The starting design is an 88-residue minibinder modelled against a HIT domain-containing protein from Apibacter muscae.

Starting design: MIRLVVRLEGDEEVIRELAEAVRKAVEKFSESEKDYRMEETSSSVITEASNEAALMAQLIFMGIARKAVKKGAKVTVDSDYEKLGIHY

Target: MSSIFSKIIIGEIPCYKIAEDDKFIAILDAFPVVQGHVLVIPKKETDQLFKLPREEYNELMSYTYNIAQAVKKAIPCERVGMVVQGLEIPHVHVHLIPLNEPSDLQFEKKLKLTVNEFETIANKIKSYL

The binder's second helix lays Leu55, Met56 and Leu59 across a hydrophobic patch formed by target Ile4, Ile13 and Phe31. Further along, binder Met62, Arg66 and Val69 reach the target helix bearing Val115 and Phe118. Binder Lys28, in the first helix, pairs with target Glu12, and the binder's C-terminal loop runs past target Phe31 and Lys110. All structures here are computed, and every binding outcome is a prediction drawn from a modelled interface, not a measurement. Each mutant is made from and compared with the baseline, the best design so far.

With R66E and D78P in place, the binder is predicted to fall far short of the baseline. Binder Arg66 hydrogen-bonds to the backbone of target Cys15 and forms a salt bridge with target Glu119, while binder Asp78 pairs with target Lys112. The mutant cannot be placed reliably. Charge reversal and a rigid, uncharged proline would undo both pairs, so either could be responsible. Neither is kept.

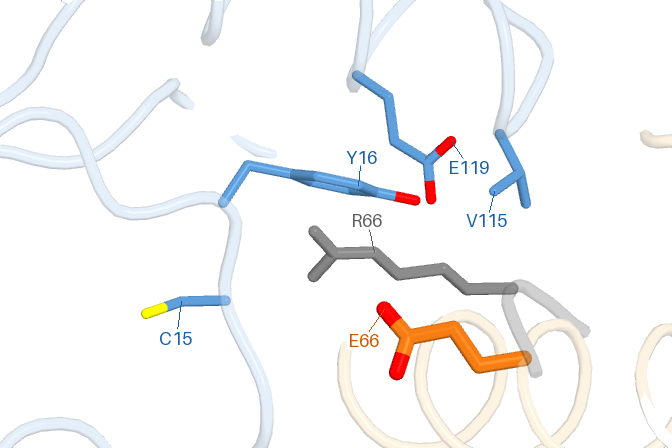
R66E beside target Cys15, Tyr16, Val115 and Glu119, with the old side chain gray, the new one orange and target residues blue. Dashes in these pictures mark polar contacts in a single prediction; a bond that most other predictions lack is treated as absent in the text.

L59Y probably improves predicted binding. In the middle of the second helix, leucine touches target Ile4, Ile13 and Phe31. Tyrosine keeps both isoleucines, trades Phe31 for target Ile8, Cys15, Ile27 and Ala30, and hydrogen-bonds to the target backbone at Leu28 and Ala30. A longer, aromatic side chain with a polar tip seems to fill this pocket better. The mutant becomes the baseline.

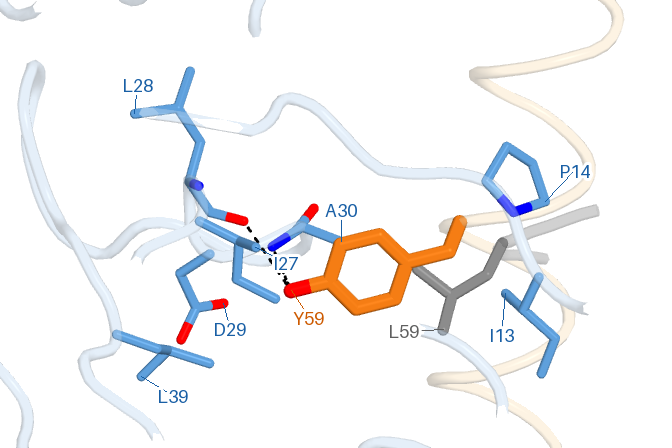
L59Y among target Ile13, Ile27, Leu28 and Ala30.

For Q58I with L84I, the predicted consequence is weaker binding. Isoleucine at helix position 58 still rests against target Ala30 and Phe31, but cannot make glutamine's hydrogen bond to the Ala30 backbone. In the binder's loop, Ile84 loses the contact that leucine makes with target Phe31. Either loss could matter, and the baseline stands.

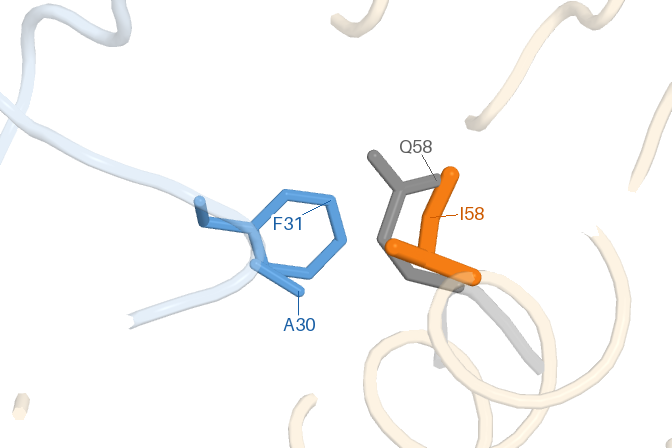
Q58I next to target Ala30 and Phe31.

Against the target, the M56L and V77D mutant is predicted to perform better than the baseline. Binder Leu56 retains target Ile13 but releases Ile4. On the binder's fourth strand, where valine has no lasting contact, Asp77 meets target Lys112 and makes a backbone hydrogen bond, and binder Ser79 adds another. This new attachment may explain the gain, although the substitutions are not tested apart. Both are carried forward.

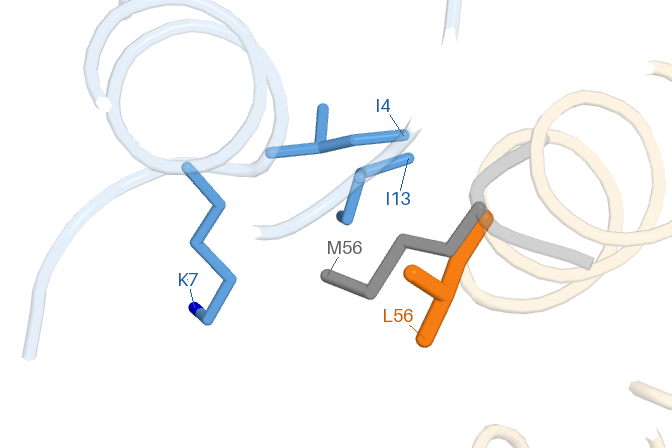
M56L near target Ile4, Lys7 and Ile13.

With G10A in place, the binder appears to match the baseline in predicted binding. Neither glycine nor alanine at this loop position engages the target, and glycine stays.

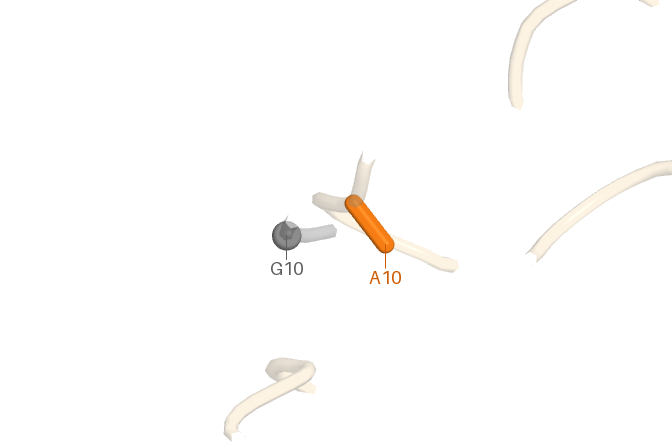
G10A, with no target residue close enough to draw.

Together, I2A and Y88Q probably strengthen modelled binding. Binder position 2 makes no steady contact in either form. The terminal Tyr88 lies against target Phe5, Leu39 and Ile89 and hydrogen-bonds with target Asp29, His93 and His95, whereas glutamine makes a backbone hydrogen bond with target Gly86. Binder Glu52 also gains a bond to the backbone of target Ile4. The contacts do not readily explain the improvement. Both substitutions enter the baseline.

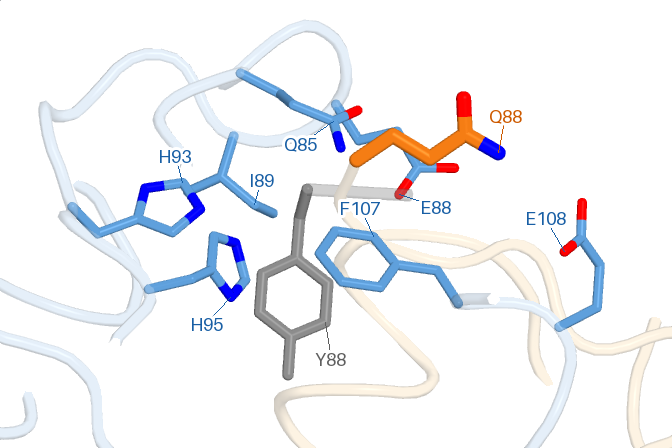
Y88Q amid target Gln85, Glu88, Ile89, His93 and His95.

The computed effect of V14T with L55I is improved binding. Binder position 14, in the first helix, stays off the interface, and Ile55 touches target Ile4, Phe31 and Ile89 just as leucine does. Binder Asn51 gains a hydrogen bond to target Glu88 and binder Tyr81 reaches target Leu111, but other hydrogen bonds disappear, leaving the cause unclear. Both substitutions are kept.

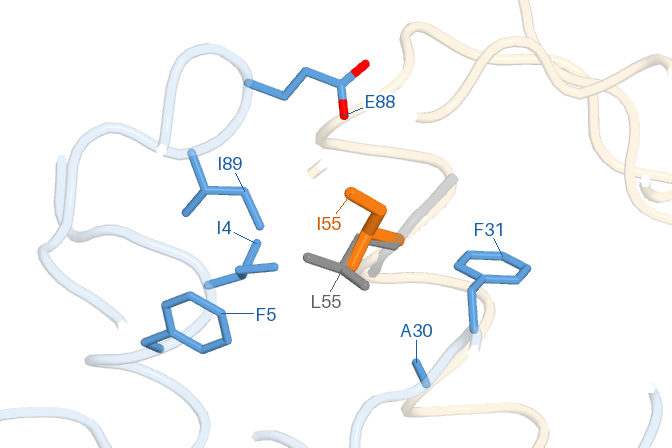
L55I against target Ile4, Phe31 and Ile89.

The E52Y and I55D mutant is expected to perform worse against the target than the baseline. Tyrosine at loop position 52 loses glutamate's contact with target Ile89. Binder Asp55 gives up the packing against target Ile4, Phe31 and Ile89 and brings a negative charge close to target Glu88. Lost hydrophobic contact and repulsion are plausible causes, and the pair is discarded.

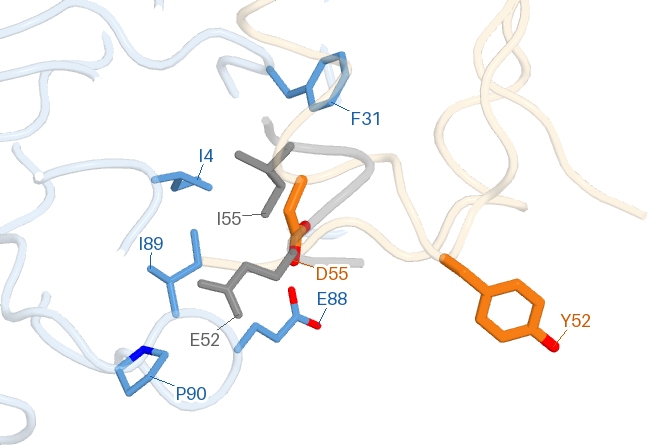
I55D and E52Y near target Ile4, Phe31, Glu88, Ile89 and Pro90.

Carrying A53K and I55L, the binder is predicted to outbind the baseline. Loop position 53 has no steady contact before or after, and the restored Leu55 has the same partners as isoleucine. Binder Lys28 and Phe29 gain packing around target Glu12, while binder Asn51 lets go of target Glu88. Since swaps in both directions at position 55 accompany gains, neither side chain is shown to be superior. This mutant is the new baseline.

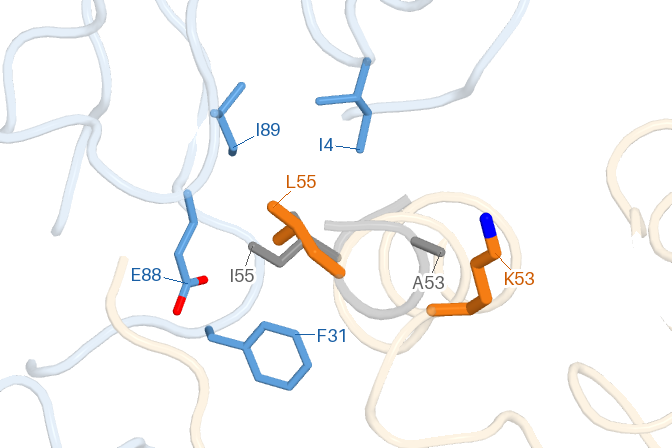
I55L and A53K with target Ile4, Phe31, Glu88 and Ile89.

Y59D with Y81W probably impairs predicted binding severely, and no reliable bound arrangement emerges. Aspartate would put a short, charged group in the largely nonpolar pocket that binder Tyr59 fills. Tryptophan might also fit poorly where binder Tyr81 lies against target Phe31, Lys110, Leu111 and Lys112. Both tyrosines are retained.

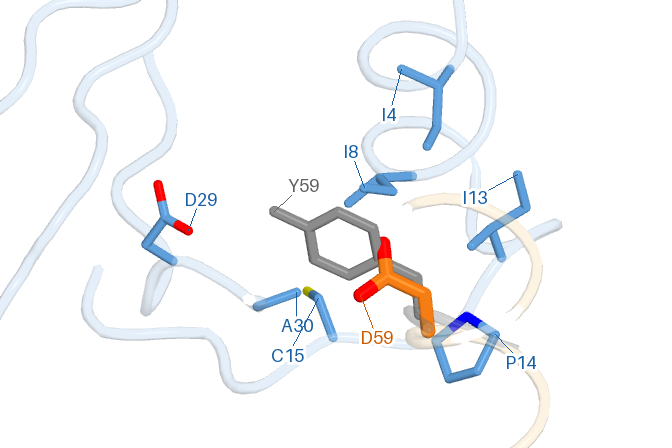
Y59D, laid onto the earlier design's pose, among target Ile4, Ile8, Ile13, Cys15 and Ala30.

When G10A is made on the present baseline, predicted binding worsens sharply. The position still has no steady target contact. Elsewhere, binder Lys28 and Phe29 lose packing with target Glu12 and binder Tyr81 leaves target Leu111, while binder Glu52 gains contacts. These shifts do not clearly explain why a previously neutral substitution now costs so much. Glycine again stays.

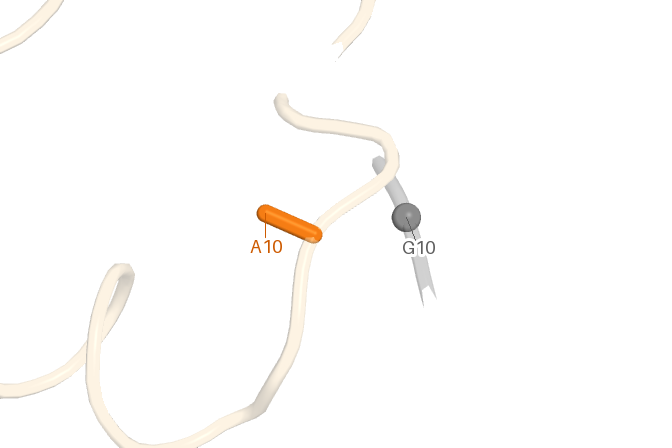
The G10A site, with no target residue in drawing range.

Against the target, the Y59E and E82R mutant is predicted to fare far worse than the baseline. Its position on the target is uncertain. Binder Glu82, in the loop, only grazes target Glu108, so placing a charge among the target isoleucines around binder position 59 seems the likelier cause, though it is not isolated. The baseline is unchanged.

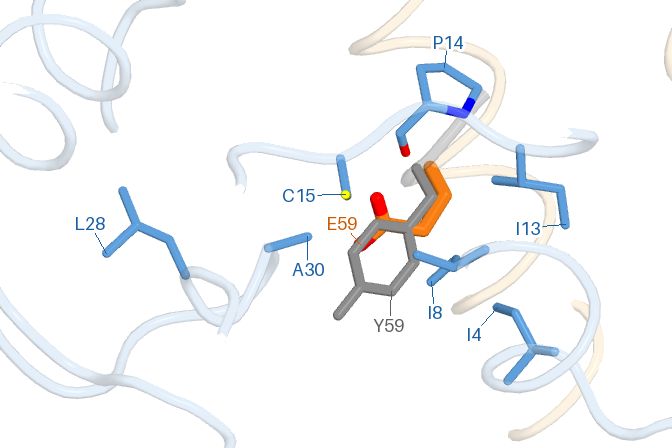
Y59E among target Ile4, Ile8, Ile13, Cys15 and Ala30.

With M62H and D77M in place, the modelled binder underperforms the baseline by a wide margin. Binder His62 keeps target Tyr16 and Phe118 and adds a hydrogen bond to Tyr16, but loses methionine's contact with target Ala30. Binder Met77 abandons target Lys112 and merely brushes target Val115. The added bond apparently cannot offset these losses, and neither substitution is adopted.

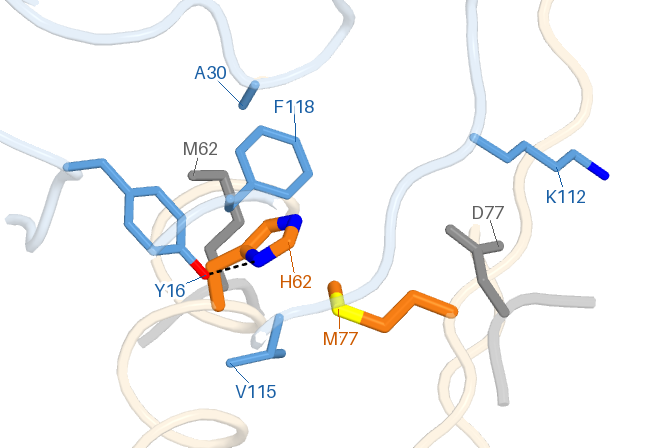
M62H and D77M with target Tyr16, Ala30, Lys112, Val115 and Phe118.

V69A with Y81F probably weakens computed binding greatly. Alanine in the second helix hardly reaches target Val115, against which valine sits. Binder Phe81 keeps target Phe31, Lys110 and Lys112 but loses Leu111, and binder Ile86 slips off target Lys110. Both substitutions trim side chains and may loosen the fit, despite new hydrogen bonds elsewhere. Both are dropped.

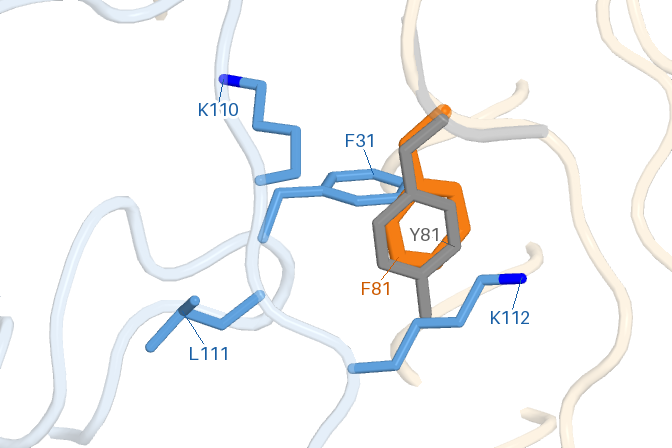
Y81F beside target Phe31, Lys110, Leu111 and Lys112.

For Y59R with H87W, the prediction is much poorer binding, with no dependable model of the complex. Arginine is long but charged, and presumably suits the pocket around binder Tyr59 as poorly as the acidic residues do. Tryptophan also adds bulk where binder His87 meets target Glu88. The baseline is retained.

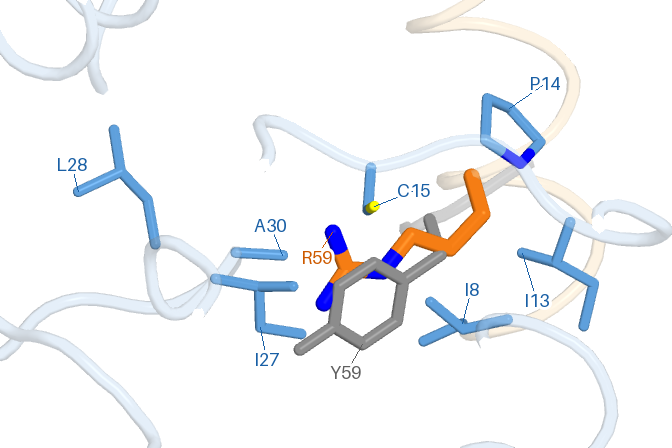
Y59R among target Ile8, Ile13, Cys15, Ile27 and Ala30.

The Y59L and Q88E mutant is predicted to perform far worse against the target than the baseline. Binder Leu59 no longer reaches target Cys15 or Ile27, consistent with tyrosine's earlier advantage. Binder Gln88, which in this baseline contacts target Asp29 and His95, becomes a glutamate that hydrogen-bonds to target His93 and the target backbone from Gly86 to Ile89, but sits near target Glu88. A less well filled pocket and charge repulsion may outweigh those bonds. The mutant is set aside.

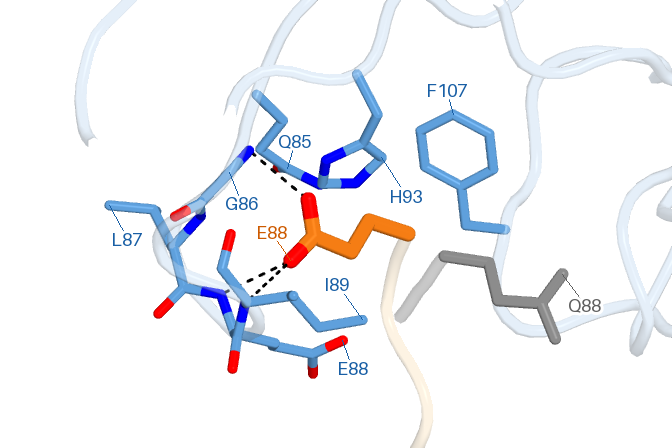
Q88E beside target Gly86, Leu87, Glu88, Ile89 and His93.

The best design overall is the baseline established by A53K and I55L, which is predicted to bind far better than the starting design. It carries I2A, V14T, A53K, M56L, L59Y, V77D and Y88Q, with position 55 back at its original leucine.

Final design: MARLVVRLEGDEETIRELAEAVRKAVEKFSESEKDYRMEETSSSVITEASNEKALLAQYIFMGIARKAVKKGAKVTDDSDYEKLGIHQ

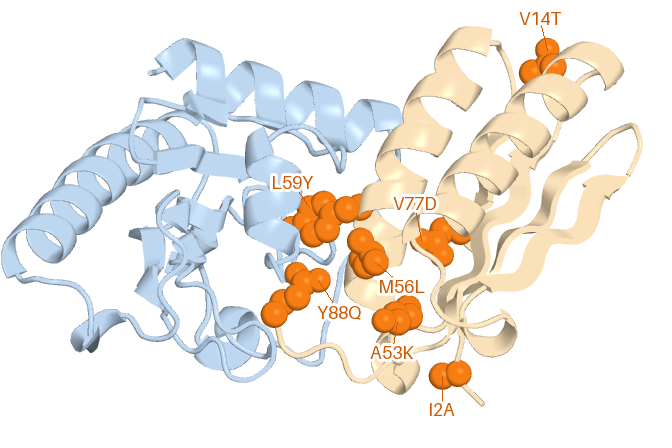
The final complex, with the target pale blue, the binder pale orange and side chains that differ from the start as orange spheres.

The predictions favor a binder whose second helix covers the target's hydrophobic patch, with tyrosine at position 59 reaching target Cys15 and Ile27. This is the only gain traced to a single substitution, so the other preferences are less certain. On the same helix, they favor leucine or isoleucine at 55, leucine at 56, a hydrogen-bonding glutamine at 58, methionine at 62, arginine at 66 and valine at 69. Beyond it, they favor binder Asp77 and Ser79 bonded to target Lys112, binder Tyr81 and Leu84 against target Phe31, a neutral glutamine at the C-terminus and glycine kept at loop position 10. They disfavor charge of either sign at binder position 59, acidic side chains near target Glu88 or Glu119, and trimming the side chains that meet target Leu111 and Val115.